# Mutating an antibody Fv against a DUF3718 domain protein

The starting design was an antibody Fv lying across a largely helical face of its target, a DUF3718 domain-containing protein from Alteromonadales.

Target: MKKTLLSLSAFALVSISTFSANVAAEDDMSVRICEYTQIDDKSRLRSFLKDNNLKIRAVFDKIQCNGENILVFSATSKALNTGEFIIGQLPKSVVSDNLAAIKEKSPHLLLVAEERVK

Starting design: VH: QVQLQQSGPRLVRPSQTLSLTCAISGDSISNGKAIWSWIRQSPSRGLEWLGRTTLFYTGRNDYAVSVKSRITVNPDTSRNQFTLQLNSVTPEDTALYYCARYSISSSDSDSVDFYWGQGTLVTVSS VL: QSALTQPASVSGSPGQSITISCTGTSSEIKDNDFVSWYQQHPDKAPKVLLYEVSKRPSGVSSRFSGSKSGNTASLTISGLQAEDQADYHCSSDTGSGREVFGGGTKLTVL

Here is the predicted structure of the unmutated complex.
Amino acid sequence: MKKTLLSLSAFALVSISTFSANVAAEDDMSVRICEYTQIDDKSRLRSFLKDNNLKIRAVFDKIQCNGENILVFSATSKALNTGEFIIGQLPKSVVSDNLAAIKEKSPHLLLVAEERVK
Amino acid sequence: QVQLQQSGPRLVRPSQTLSLTCAISGDSISNGKAIWSWIRQSPSRGLEWLGRTTLFYTGRNDYAVSVKSRITVNPDTSRNQFTLQLNSVTPEDTALYYCARYSISSSDSDSVDFYWGQGTLVTVSS
Amino acid sequence: QSALTQPASVSGSPGQSITISCTGTSSEIKDNDFVSWYQQHPDKAPKVLLYEVSKRPSGVSSRFSGSKSGNTASLTISGLQAEDQADYHCSSDTGSGREVFGGGTKLTVL
């Protein structure tokens, strides 16, 4: 299976994934970023990015969390603190492109995103 | 005021399965922002993290290497609880077992909430 | 190998300062800010004293402070009091809730 399941450090699942098998370390990094976003832990998210020399805008197109980009995923997760952080780290055009999806998921993050794109 | 209430047997014979339950009040096991864990403590090994329930993103539990061949941690959303099963126990599994919850505080995003159950002393002996 | 290294015991007199060390790998301590300290009195569950190396939860005395340098985290207790006699545990969260604990330190107040 080509999406072989890099969901979480190979614990209890044979991963179901759409991702390349040749980047297990990057997939672990993606899983960490998604998990820290979901649990709304901005401190862990920021620290992980810094320690691994990663930037949200540089990895945005490479990361999906349950089939959503990380910005929409933060809205789905009601993750207000990580969601606000992610909005601040992205180009305004990327935030603008996602306003409709954010609106369906999180009124609070929609307000933050609308302010960002002004 | 999240509370974690533990239940389960206190004496288990070698080779049997140890089963413990952690019932949750004041929060939901389905809270995607919380991490629900089992930890044990013995005089010889101190505190030892055993594993956690699935995070909804990954659909996967995470277990300590030392027990991962024998352990299962399951959420039960209908009963608002989560369980520990540890198979094929030996006297070395004698310990005080705790369930625990970690989350970012709902009232202050720069602080954390960490709750422990009351502890269950499990003796594995013939 | 999974445990962080702590001294088995430390002691001090009332009013003194003591420091408890917690040593691990670079991924556990040096490159990881998610180090916690727990205080545990006899027959009680551990109580979080510090998280993220040096942050105190509400209600924890400022006599408890934390720091790290290289692969070693430190808990310092100033103005030692009789009720500080307890076991102290460090931990490092190396994943989403995957914790590694130290072996624990018994503090005796003389």

Numbering is sequential along each chain, and residues marked heavy or light belong to the antibody. In CDR-H2, heavy Y57 covered a mostly hydrophobic target patch around V31, C34 and F73, while heavy R52 formed a salt bridge with target E35. Heavy K33 and I35 leaned on target I39, and heavy Y102 hydrogen-bonded to target D41 and R44. Light F34 and D93 also met that arginine, the latter through a salt bridge.

All structures and binding effects here came from computed models of the complex, not from measurement.

## Heavy F56→L + heavy R60→E + light F34→H

This variant was predicted to weaken binding sharply, and its pose was too uncertain to interpret. Of the replaced residues, only light F34 had been well engaged, against target S43, R44 and S47, so its exchange for a more polar ring was a plausible cause.

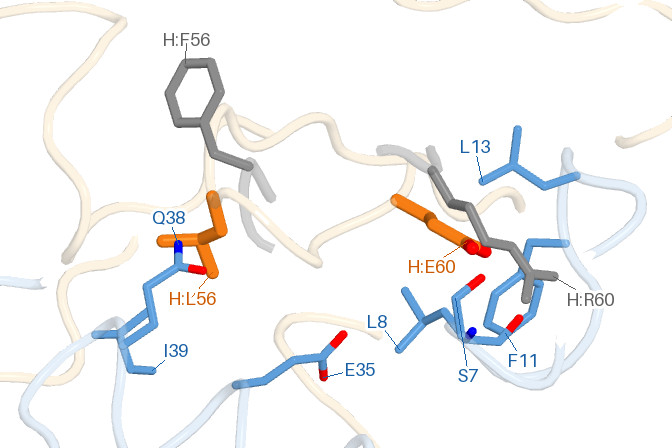
Heavy R60→E and F56→L laid onto the earlier pose near target E35, Q38 and I39, with old side chains gray, new ones orange and target residues blue. In every panel, a dashed line is a polar contact in that particular model; the text goes by what most predictions agree on, which may be fewer bonds.

## Heavy I104→V + light D33→T

The pair was predicted to strengthen binding and became the incumbent. Heavy V104, a carbon shorter, still rested on target D41. Light T33 made no stable contact, but neighbouring light N32 gained hydrogen bonds to target S47 and D51. Removing a negative charge may have eased the loop's approach to D51.

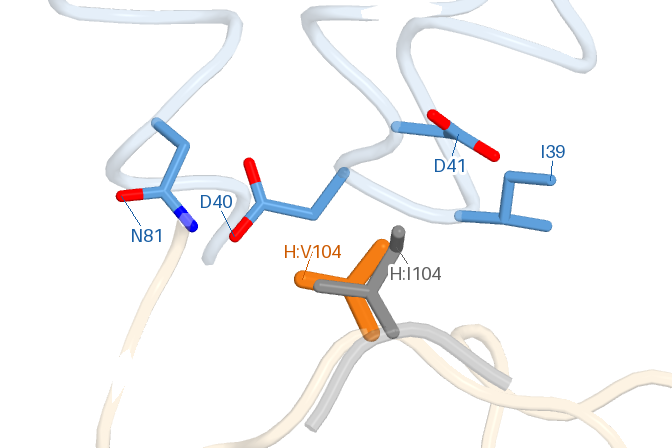
Heavy I104→V beside target I39, D40, D41 and N81.

## Heavy T54→I + heavy Y57→K

Predicted binding strengthened again, and both mutations were kept. Heavy K57 gave up the tyrosine's packing and only grazed the target. However, heavy I54 reached target V31, where threonine had made no lasting contact, and heavy F56 settled onto target V31 and C34. These greasy side chains apparently took over the hydrophobic patch.

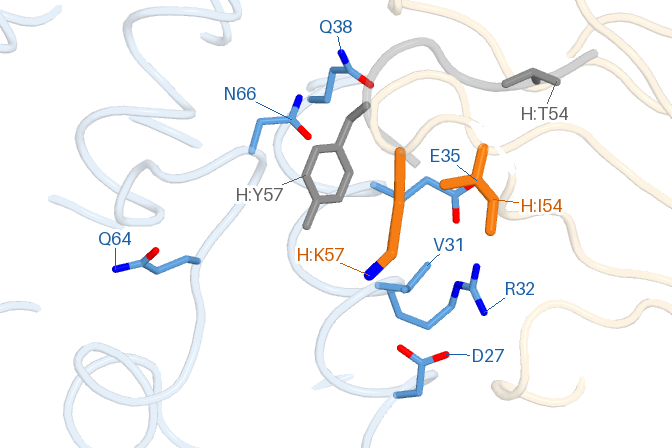
Heavy Y57→K and T54→I near target D27, V31, E35 and N66.

## Heavy I35→K + heavy R52→D + light F34→S

Together these were predicted to weaken binding severely, leaving no reliable pose. Each was chemically suspect: lysine put a charge where isoleucine had met target I39, aspartate reversed the charge facing target E35, and serine removed the ring beside target R44.

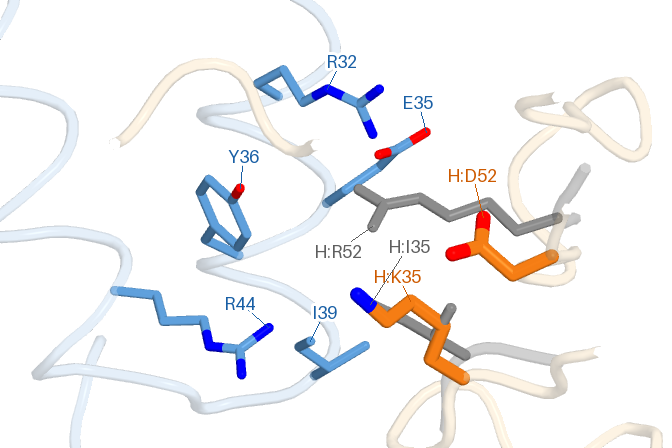
Heavy I35→K and R52→D with target R32, E35 and I39.

## Heavy F56→S + heavy S109→Q + light N32→S

Predicted binding was essentially unchanged, so the incumbent stayed. Heavy S56 traded the ring's packing for a hydrogen bond to target Q38, heavy Q109 engaged target N81, and light S32 preserved the bonds to target S47 and D51. The new polar contacts may have offset the lost ring.

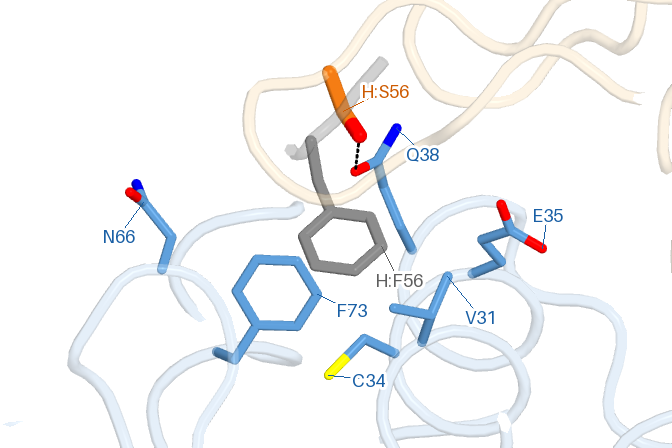
Heavy F56→S against target V31, C34, Q38 and F73.

## Heavy G32→R + heavy I54→T + heavy V104→A

This combination was predicted to weaken binding. Heavy R32 added hydrogen bonds to target Q38 and S77, and heavy A104 still touched target D41. But heavy T54 let go of target V31, and a salt bridge from heavy R60 to target D28 disappeared. Those losses perhaps outweighed the gains.

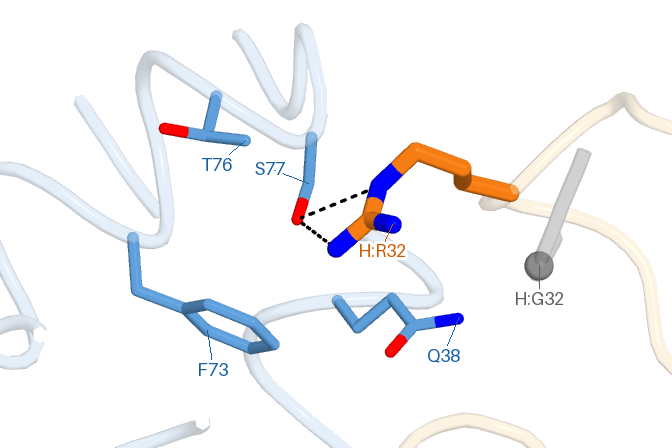
Heavy G32→R near target Q38, F73, T76 and S77.

## Heavy I35→V + heavy F56→W

Modelled binding weakened here too. Heavy V35 stayed on target I39, and the larger heavy W56 extended the ring's reach to target Q38, C65 and N66. Heavy Y102 lost its packing against target R44, but otherwise the contacts offered little explanation.

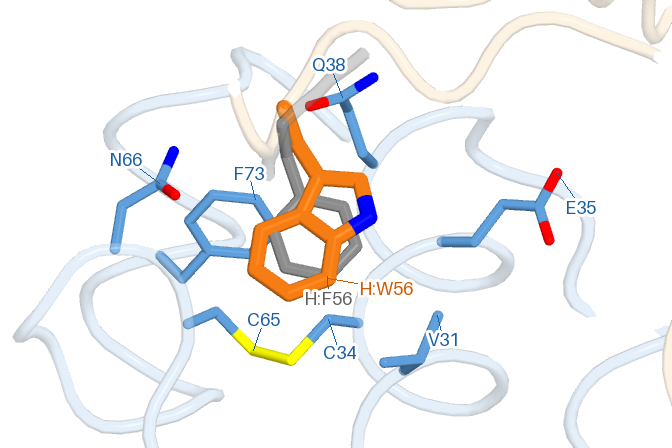
Heavy F56→W among target V31, C34, Q38, N66 and F73.

## Heavy T58→Q + light D31→N + light E52→D

These mutations were predicted to strengthen binding and were carried forward. Light E52 had sat near the like-charged target D41, whereas the shorter aspartate formed a salt bridge with target R44. Exchanging repulsion for attraction was the likeliest benefit, though it was not tested alone. Heavy Q58 stayed clear of the target, while light N31 brushed target D51 and light T33 gained a backbone hydrogen bond to it.

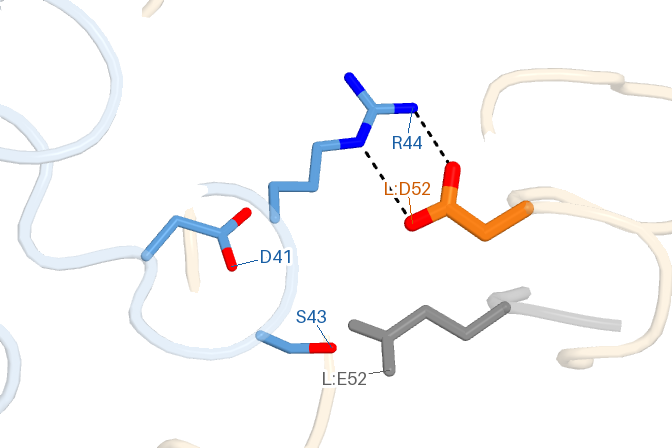
Light E52→D beside target D41, S43 and R44.

## Heavy R60→D + light D93→E + light G97→L

Against the new incumbent, this variant was predicted to weaken binding. In a shifted pose, light E93 bridged to both target R32 and R44, and light L97 lay against target E35 and Y36. Heavy D60, however, lost the arginine's salt bridges to target D27 and D28, an acidic pair that probably disfavored another carboxylate.

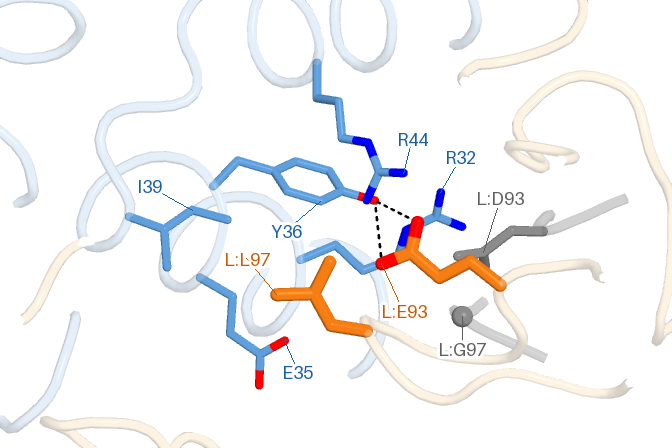
Light D93→E and G97→L with target R32, E35, Y36 and R44.

## Heavy G32→Q + heavy T53→Y + heavy I54→Y

The prediction was again for weaker binding. Heavy Q32 bonded to the backbone of target S77, but heavy K33 lost its own bonds there and at target Q38. Heavy Y53 found no partner, and heavy Y54 sat on target E35 instead of V31, giving up what looked like a better hydrophobic match.

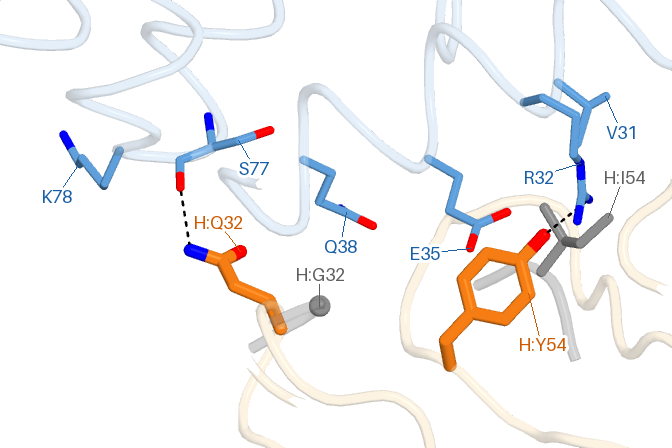
Heavy G32→Q and I54→Y near target V31, E35, Q38 and S77.

## Heavy R52→Q + heavy F56→Q + light T33→K

Predicted binding weakened greatly. The pose moved, and the glutamines kept neither the salt bridge to target E35 nor the cover over the hydrophobic patch. Light K33 also exchanged hydrogen bonds to target D51 for a probably repulsive position near target K50.

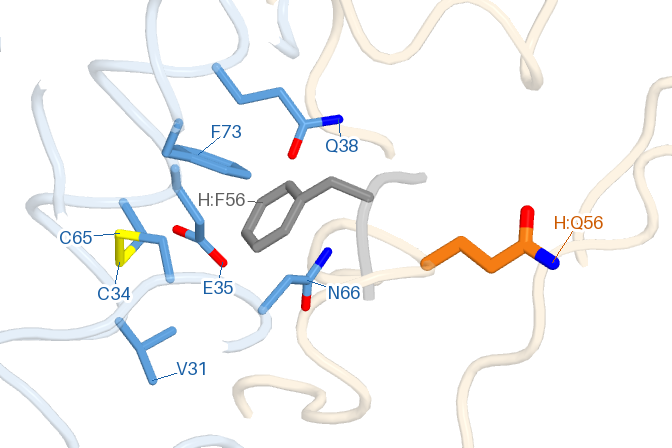
Heavy F56→Q facing target V31, C34, E35 and F73.

## Heavy R52→Y + light N32→D + light D52→G

This set was predicted to weaken binding. The replaced residues' salt bridges to target E35 and R44 vanished and the Fv moved, leaving heavy Y52 on target P107 and light D32 near the like-charged target E68. Those bridges may have helped hold the antibody in register.

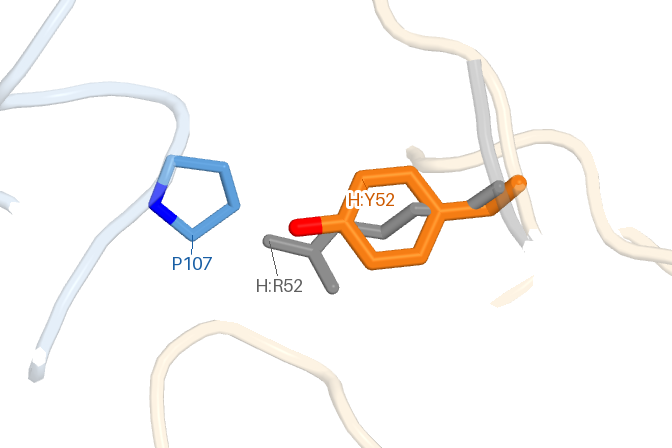
Heavy R52→Y at target P107, with the old binder laid onto the new pose.

## Heavy K57→Y + heavy V104→K

The two were predicted to weaken binding substantially. Heavy Y57 reclaimed the hydrophobic patch in an altered pose, but the lysine's bridge to target D27 went, as did heavy I54's contact with target V31. Heavy K104 touched target D41 without forming a salt bridge, so its charge may have gone uncompensated.

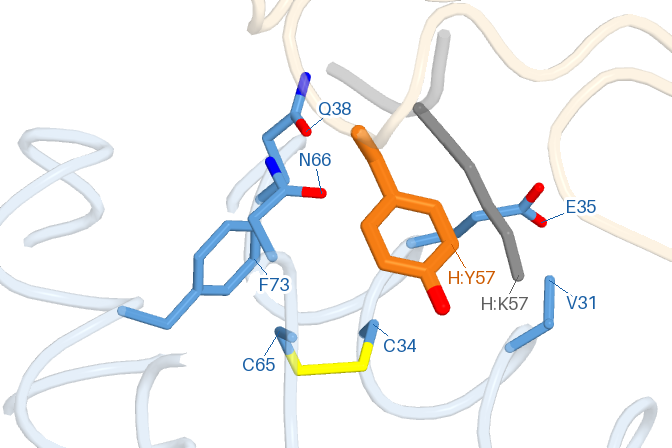
Heavy K57→Y near target V31, C34 and F73, with the old binder laid onto the new pose.

## Heavy I54→R + heavy R60→N + light K55→T

Much weaker binding was predicted. Heavy R54 still met target V31, though it brought a charge to a nonpolar partner. Heavy N60 lost the bridges to target D27 and D28, light T55 lost a hydrogen bond to target S43, and light T33 released target D51. The damage was probably shared between the chains.

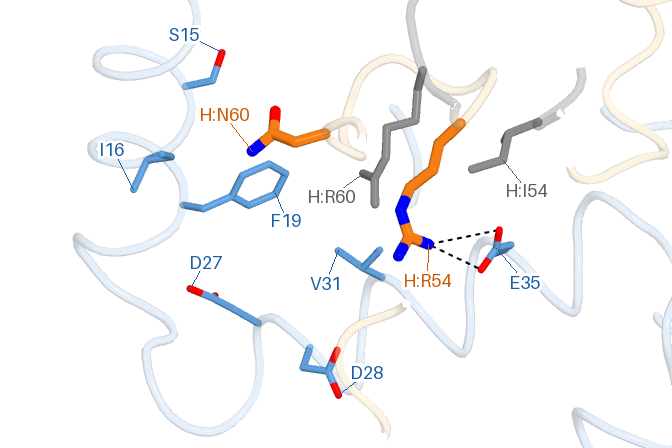
Heavy I54→R and R60→N with target D27, D28, V31 and E35.

## Heavy R52→Q + heavy Y102→F

This pair was predicted to weaken binding drastically. Heavy Q52 lost the bridge to target E35. Heavy F102 stayed on target I39 but, lacking the hydroxyl, no longer hydrogen-bonded to target D41 and R44. Either loss could have dominated.

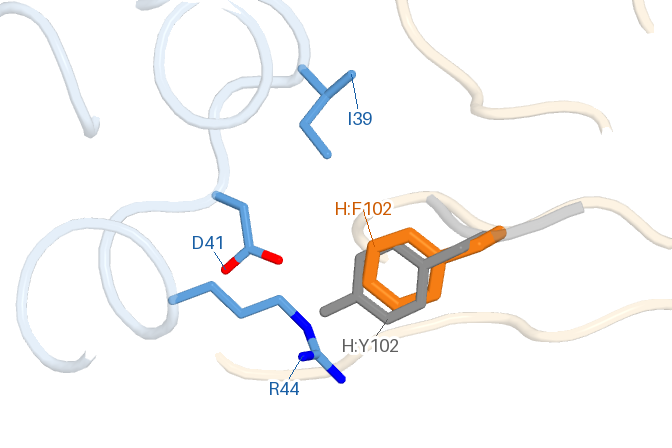
Heavy Y102→F beside target I39, D41 and R44.

## The final design and what the target wants

The best design combined heavy T54→I + Y57→K + T58→Q + I104→V with light D31→N + D33→T + E52→D. It was predicted to bind far more strongly than the start, through a confidently modelled interface.

Final design: VH: QVQLQQSGPRLVRPSQTLSLTCAISGDSISNGKAIWSWIRQSPSRGLEWLGRTILFKQGRNDYAVSVKSRITVNPDTSRNQFTLQLNSVTPEDTALYYCARYSVSSSDSDSVDFYWGQGTLVTVSS VL: QSALTQPASVSGSPGQSITISCTGTSSEIKNNTFVSWYQQHPDKAPKVLLYDVSKRPSGVSSRFSGSKSGNTASLTISGLQAEDQADYHCSSDTGSGREVFGGGTKLTVL

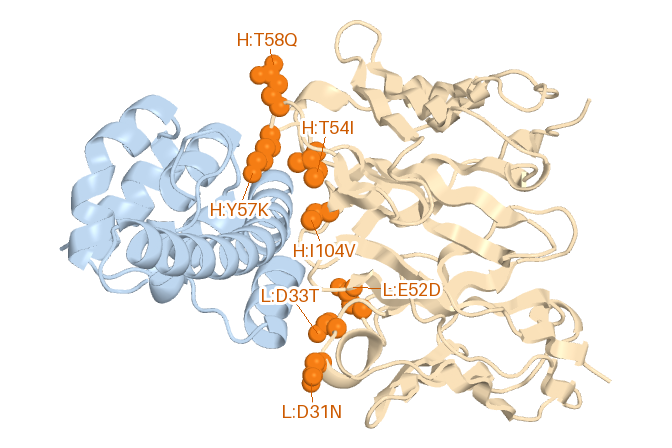
The whole final complex, with the target pale blue, the binder pale orange and side chains that differ from the start as orange spheres.

The predictions favored hydrophobic packing bordered by matched charges, although mutations always came in groups, so individual roles remain inferences. Heavy I54 and F56 covered the target's V31 patch, heavy K33 and I35 met target I39, and the ring of light F34 lay by target R44. Positive side chains suited heavy 52, facing target E35, and heavy 57 and 60, facing the target's D27 and D28 pair. Aspartates at light 52 and 93 answered target R44 and R32. Heavy Y102 supplied a hydroxyl for target D41 and R44, with a compact valine at heavy 104, and neutral polar residues in CDR-L1 suited target D51.

The predictions disfavored every variant that replaced heavy R52, heavy R60, heavy Y102 or light F34. They also argued against bringing new like charges together, and against adding bulk at heavy 32, 54 or 56 merely to touch more of the target.